# Fitting a helical minibinder to an SH3b domain

An amide or a backbone carbonyl on a protein surface already has water for a partner, so a binder that covers it must offer a well-placed substitute. This site, on an SH3b domain-containing protein from Lactiplantibacillus plantarum, mixes such groups with charged and nonpolar side chains across its strands and loops. The problem is to satisfy them all with one helical minibinder of 87 residues.

Target sequence: MVNASSSGSTTNESGNYTFKTATNIRTAPSTSASIVGQYNAGDTVHYIGKVVADGYTWLKYVGASGATRYVAVVN

Starting binder: SDEDLDNIDVDKLGPAENADFVAKLLKKLKKGKISKKQRKILKKLAKNLKKQVKKILKNVDDPQPKKNLKENLKLAKKAEAALAASS

The two are predicted to dock like this:
């Protein structure tokens, strides 16, 4: 019997997300992390994970340079 | 609404929030419905948005985020021009 529980702050999940509002792009899943860009409403990103941290759900994706990026989303 | 616009902590905003507030306040300025306090906030937001964009553009790696930041710079410059014209 497999008794796996994957809950808490991080999940491995992929999908496409269309932003509802202008959203900062950060280097870590924190509101204190450096901002390295911005998506606007209507932009789409292909995320590869979700992180629950700092009071938000963060989508994790890989930018063009290969660096990991995070965006806070509203449900 | 106007309470949100009056209570902005201008030094704590990222470019997404800053650009959103700049757009809202610029609309009020163009309609002649901006308060004196909101005018001061708009001036600070526009200045800060320009600084933020210039700093972030040095490190942005994705085409769409780069285009969005260039749009933010254009918005900030438009707000500054409108403030100067309405002095």
């Amino acid at each position: 019997m497999v008794n796996a529980s994957s809950s808490g702050s991080t999940t491995n999940e992929s999908g496409n997300y269309t932003f509802k509002t202008a959203t900062n792009i950060r280097t870590a899943p924190s509101t204190s992390a450096s901002i390295v860009g911005q998506y606007n409403a209507g932009d789409t990103v292909h995320y590869i994970g979700k992180v629950v941290a700092d009071g938000y759900t963060w989508l994790k994706y890989v930018g063009a340079s290969g660096a990991t990026r995070y965006v806070a989303v509203v449900n | 609404s106007d309470e949100d616009l009056d209570n902005i902590d201008v030094d704590k905003l990222g470019p997404a929030e800053n650009a959103d507030f700049v757009a809202k306040l610029l609309k009020k300025l163009k309609k002649g419905k901006i308060s004196k306090k909101q005018r001061k906030i708009l001036k600070k937001l526009a200045k800060n948005l320009k600084k933020q964009v210039k700093k972030i553009l040095k490190n942005v790696d994705d085409p769409q985020p780069k285009k969005n930041l260039k749009e933010n710079l254009k918005l900030a410059k438009k707000a500054e021009a409108a403030l100067a014209a309405s002095s």

All complexes here are models, and all outcomes are predicted from them rather than measured. Each round alters the reference, meaning the best design so far, and is judged against it.

## Round 1: Pro63Lys

It seems that Pro63Lys, placed in the starting design, is unfavorable to predicted binding. The binder's Pro63, in helix 4, has no steady contact with the target, and the variant cannot be positioned reliably. Contacts do not explain the loss, though proline's rigidity may help organize its neighbors.

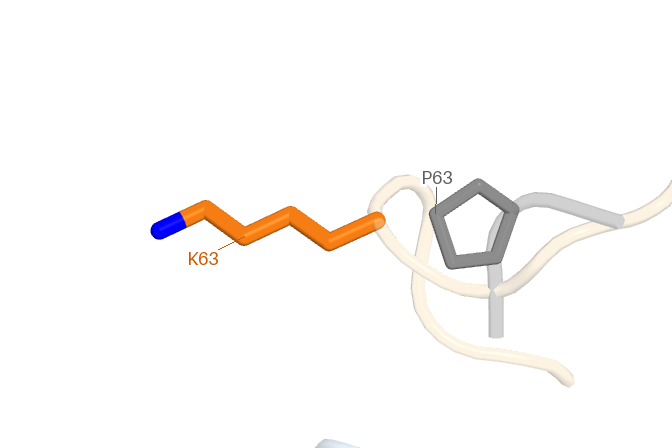
Pro63Lys overlaid on the reference pose, with the old side chain gray and the new one orange; target residues, blue in these close-ups, are too distant to appear. Dashes in these pictures mark polar contacts in a single prediction; the text follows the consensus of the predictions, so the two can differ.

## Round 2: Pro65Leu

Pro65Leu leaves the design a much weaker binder in the model. The binder's Pro65, also in helix 4, rests against the target's Ile25 and Tyr39. Leucine is nonpolar too, but gives no dependable pose, suggesting that the compact ring matters more than hydrophobicity alone.

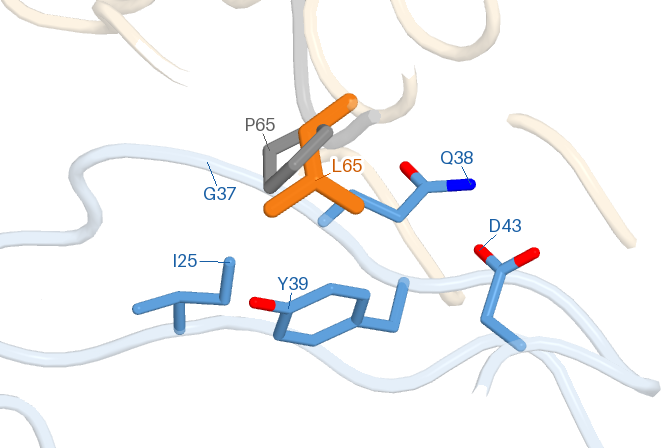
Pro65Leu overlaid on the reference pose, near the target's Ile25, Gln38 and Tyr39.

## Round 3: Ala16Gln

With Ala16Gln, predicted affinity is lower than that of the reference. The binder's Ala16, in helix 2, nestles against the target's Ala22, Thr23 and Gln38 and makes backbone hydrogen bonds with Asn24 and Gln38. The variant's placement is uncertain; a longer side chain probably prevents so close an approach.

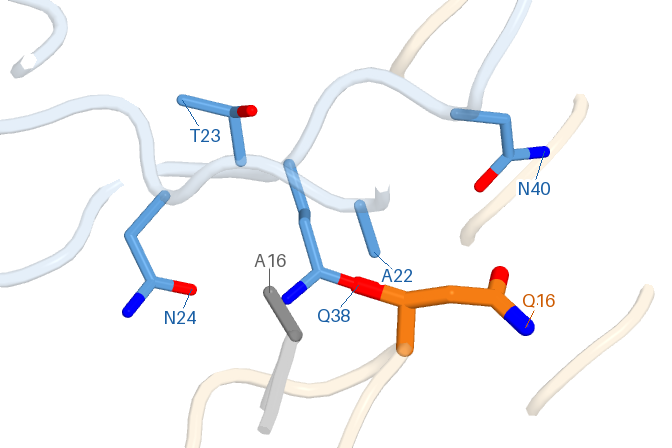
Ala16Gln beside the target's Ala22, Thr23, Asn24 and Gln38.

## Round 4: Pro15Ala and Asn72Gln

Together, Pro15Ala and Asn72Gln severely compromise predicted affinity. In the reference, Pro15 of helix 2 lies against the target's Ile35, and Asn72 of helix 4 hydrogen-bonds to the target's Gln38. The variant has no well-defined binding mode, and this round cannot apportion the loss between the changes.

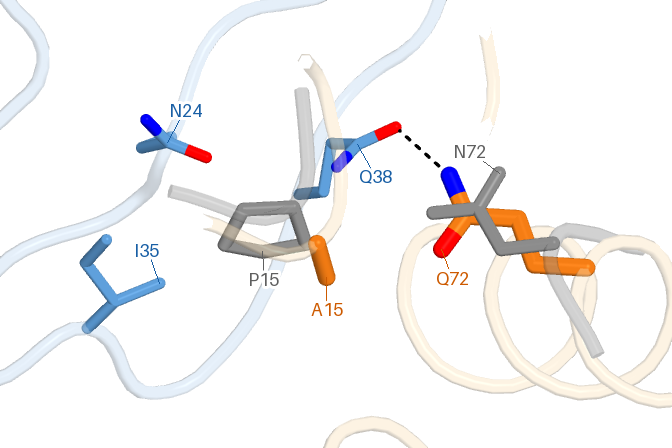
Pro15Ala and Asn72Gln with the target's Asn24, Ile35 and Gln38.

## Round 5: Pro65Phe

Pro65Phe appears strongly unfavorable to binding in the model. An aromatic ring might seem a natural partner for the target's Ile25 and Tyr39, yet the model again finds no convincing pose. Both phenylalanine and leucine add bulk and remove proline's backbone constraint, and either effect could be responsible.

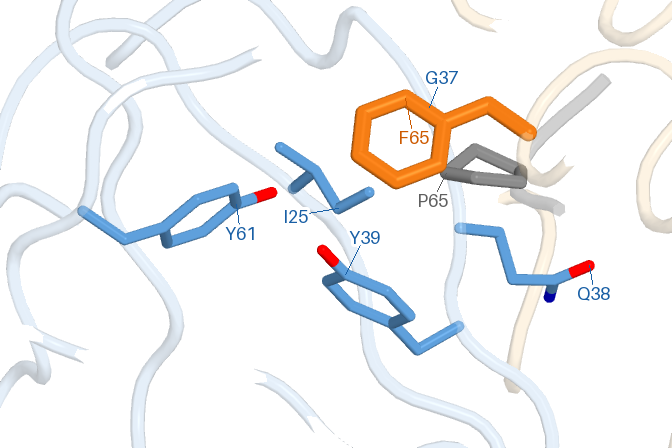
Pro65Phe near the target's Ile25, Tyr39 and Tyr61.

## Round 6: Ala16Gln and Pro65Leu

Combining Ala16Gln with Pro65Leu is predicted to make a far weaker binder. The changes replace the methyl group beside the target's Ala22 and Thr23 and the ring on its Ile25 and Tyr39, and the pose is unresolved. Each is unfavorable alone, and neither rescues the other.

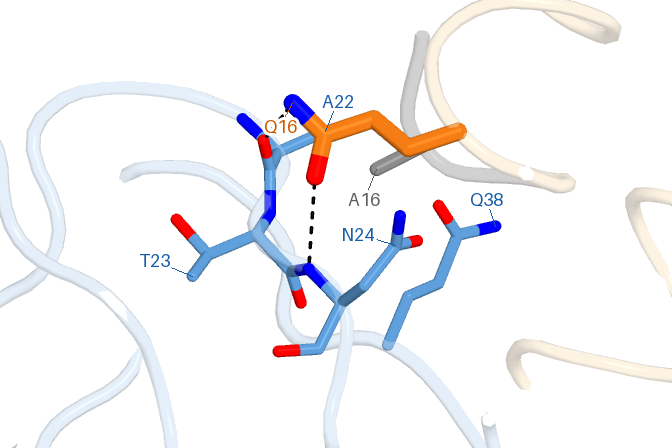
The Ala16Gln change of this pair, beside the target's Ala22, Thr23, Asn24 and Gln38.

## Round 7: Pro15Val

With Pro15Val, computed affinity is much higher. Where proline leans on the target's Ile35, valine lies against Gln38 and makes a backbone hydrogen bond with Asn24. Unlike proline, valine has a backbone NH to donate, which may explain the new bond, and its branched side chain retains nonpolar contact. The alanine of round 4 also has an NH, but its effect is confounded by a second change. Val15 enters the reference.

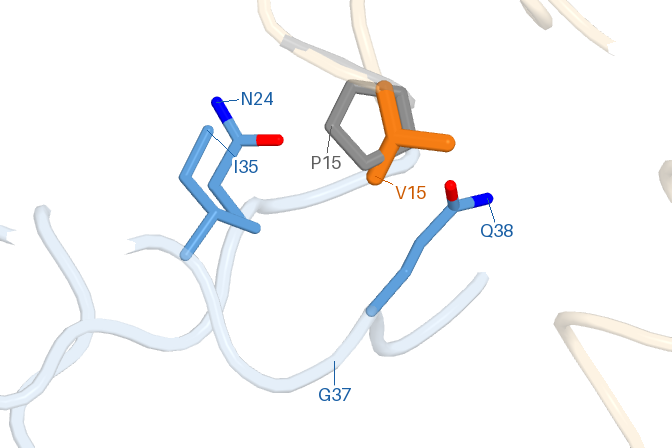
Pro15Val among the target's Asn24, Ile35, Gly37 and Gln38.

## Round 8: Gly14Asp and Asp20Glu

Gly14Asp and Asp20Glu together sharply reduce predicted affinity. The binder's Gly14, in the loop before helix 2, only grazes the target's Asn24 and Ile35. Aspartate there presses against Asn24, hydrogen-bonds to it and forms a salt bridge with the target's Arg26. In helix 2, Glu20 hydrogen-bonds to the target's Thr21, whereas Asp20 has no lasting contact.

However, the binder's Val15 loses both its contacts, and Ala16 loses its backbone bond to the target's Gln38. The new polar links apparently cost more than they return, though neither change can be singled out.

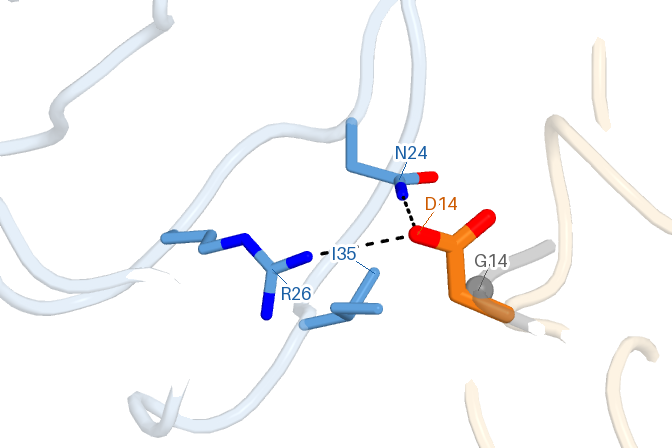
Gly14Asp with the target's Asn24, Arg26 and Ile35.

## Round 9: Asp62Asn

It seems that Asp62Asn is highly unfavorable to modeled binding. The binder's Asp62, in the loop before helix 4, sits against the target's Gly63 and hydrogen-bonds to the backbone of its Ala64. Asparagine has nearly the same shape but yields no trustworthy pose. The charged carboxylate, a stronger hydrogen-bond acceptor, is probably what this loop needs.

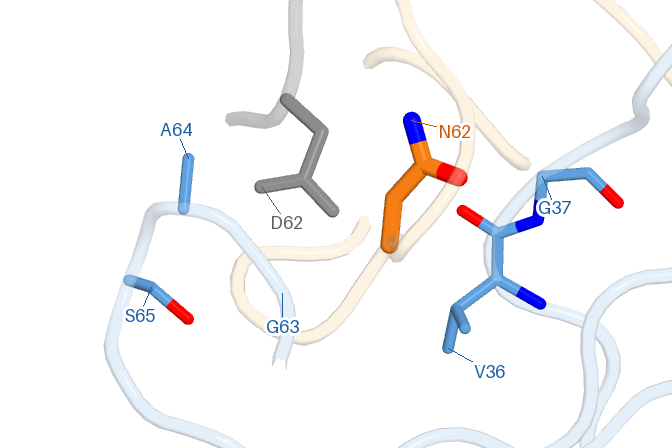
Asp62Asn overlaid on the reference pose, near the target's Gly63, Ala64 and Ser65.

## Round 10: Asn59Glu and Gln64Arg

Asn59Glu and Gln64Arg leave the design a stronger predicted binder. In helix 3, Asn59 makes no consistent contact, while the longer glutamate reaches the target's Val36, presumably with its methylene groups. In helix 4, Gln64 touches the target's Tyr39 and Asp43; arginine keeps only the Asp43 contact, with no salt bridge evident despite the opposite charges. This round does not separate the changes, and both are carried forward.

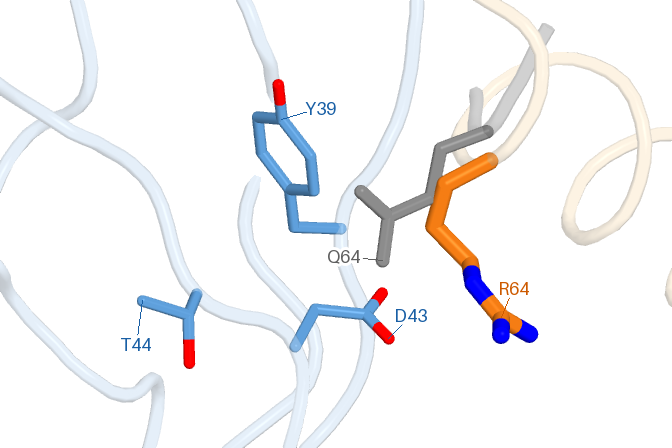
Gln64Arg near the target's Tyr39, Asp43 and Thr44.

## Round 11: Asp61Ser

With Asp61Ser, expected affinity falls far below that of the reference. The binder's loop residue Asp61 hydrogen-bonds to both backbone and side chain of the target's Ser65 and forms a salt bridge with its Arg69. Serine merely brushes that Ser65, and the binder's Glu59 also loses touch with the target's Val36. A short, neutral hydroxyl apparently cannot replace this carboxylate.

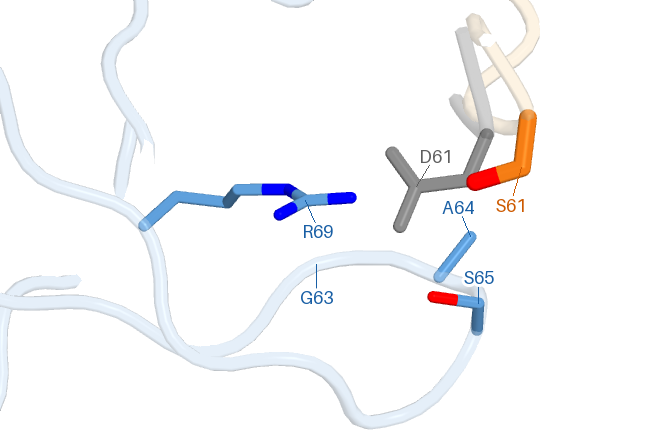
Asp61Ser with the target's Gly63, Ala64, Ser65 and Arg69.

## Round 12: Val15Gln and Ala16Leu

Val15Gln and Ala16Leu greatly compromise computed affinity. The original pair fits closely against the target's Asn24 and Gln38, held by backbone hydrogen bonds, and with both enlarged the model cannot settle on a pose. Crowding at binder position 16 would agree with round 3, but Gln15 may also contribute.

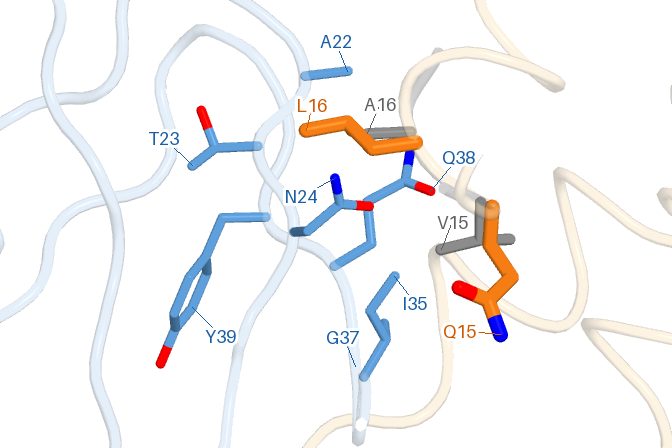
Val15Gln and Ala16Leu overlaid on the reference pose, near the target's Ala22, Thr23, Asn24 and Gln38.

## Round 13: Ala19Ser and Arg64Gln

Ala19Ser and Arg64Gln appear favorable to predicted binding. In helix 2, Ala19 scarcely reaches the target's Gln38, whereas serine's hydroxyl can hydrogen-bond to it. Binder position 64 returns to glutamine and stays against the target's Asp43. The new bond is a tempting explanation, but the pair alone cannot establish it. Both changes join the reference.

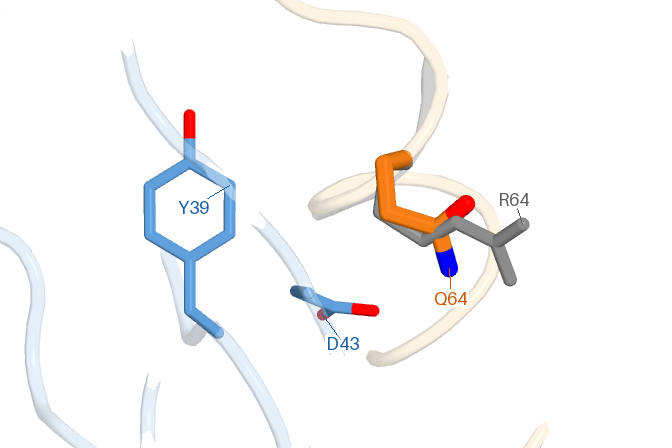
Arg64Gln beside the target's Tyr39 and Asp43.

## Round 14: Ser19Ala

Ser19Ala leaves an about equally good binder in the model. The hydrogen bond to the target's Gln38 disappears, the binder's Ile56 gains contact with the target's Ile35, and Ala16 no longer presses on the target's Asn24. Perhaps the serine bond is worth little more than the bonds to water it replaces.

Round 13's gain therefore seems to come mainly from restoring Gln64, which in turn points to Glu59 as the useful change in round 10. The reference keeps Ser19.

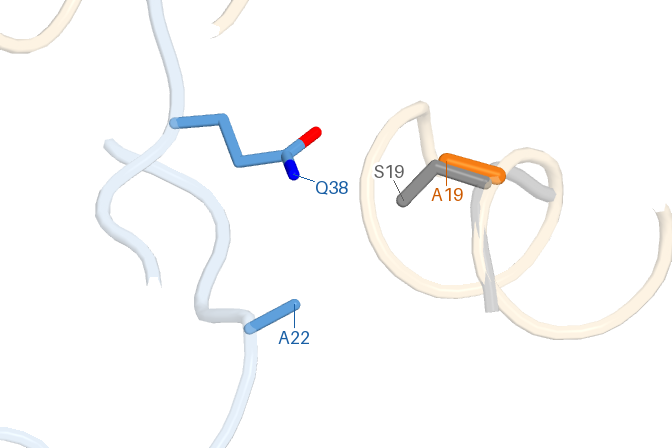
Ser19Ala near the target's Ala22 and Gln38.

## Round 15: Asn72Phe

With Asn72Phe, predicted affinity is much lower. Phenylalanine cannot reproduce the hydrogen bond from the binder's Asn72 to the target's Gln38, and the variant's position on the target is unclear. A bulky nonpolar ring seems a poor partner for this amide.

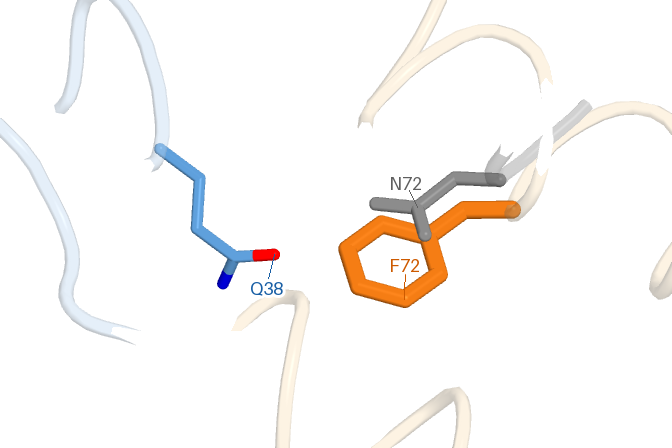
Asn72Phe beside the target's Gln38.

## Round 16: Asn72Gln

Asn72Gln severely compromises modeled affinity. Glutamine keeps the amide but adds a methylene, and the hydrogen bond gives way to glancing contact with the target's Gln38 and Asn40. Binder position 72 thus seems to require a particular reach as well as polarity. This change could by itself account for round 4.

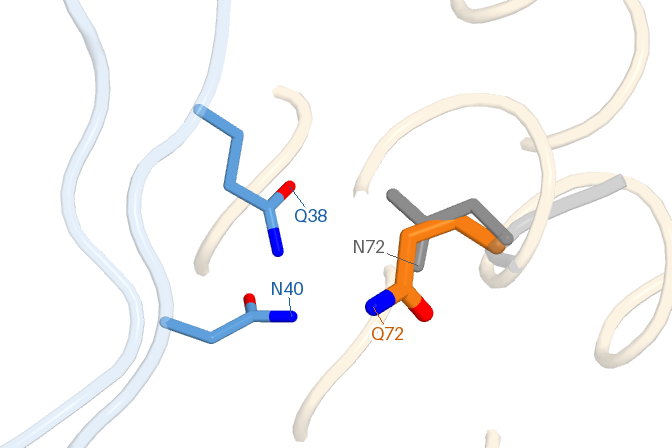
Asn72Gln with the target's Gln38 and Asn40.

## What the target asks of a binder

The best design is that of round 13, which differs from the start by Pro15Val, Ala19Ser and Asn59Glu. Its interface is modeled with confidence, and its predicted binding is far stronger than the starting design's.

Final binder: SDEDLDNIDVDKLGVAENSDFVAKLLKKLKKGKISKKQRKILKKLAKNLKKQVKKILKEVDDPQPKKNLKENLKLAKKAEAALAASS

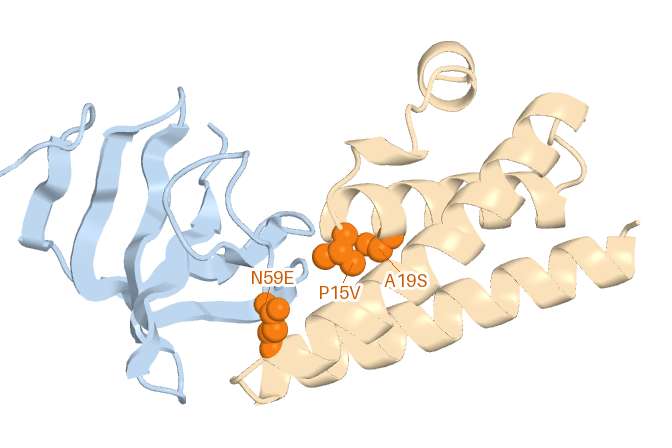
The final complex, with the target pale blue, the binder pale orange and side chains that differ from the start as orange spheres.

In helix 2, the predictions favor valine at 15 and a small alanine at 16, with backbone hydrogen bonds to the target's Asn24 and Gln38. Position 19 accepts serine or alanine. In helix 3, glutamate at 59 appears useful against the target's Val36. In the following loop, aspartates at 61 and 62 are favored for engaging the target's Ala64, Ser65 and Arg69.

In helix 4, the models prefer proline at 63, glutamine over arginine at 64, proline at 65 against the target's Ile25 and Tyr39, and asparagine at 72 for its Gln38. The binder's Glu17, Ile56 and Asn68 also contact the target, but no round tests them.

The predictions argue against adding bulk at binder positions 16 or 65, neutralizing either loop aspartate, lengthening the side chain at 72, or gaining peripheral polar contacts at the expense of helix 2's backbone hydrogen bonds.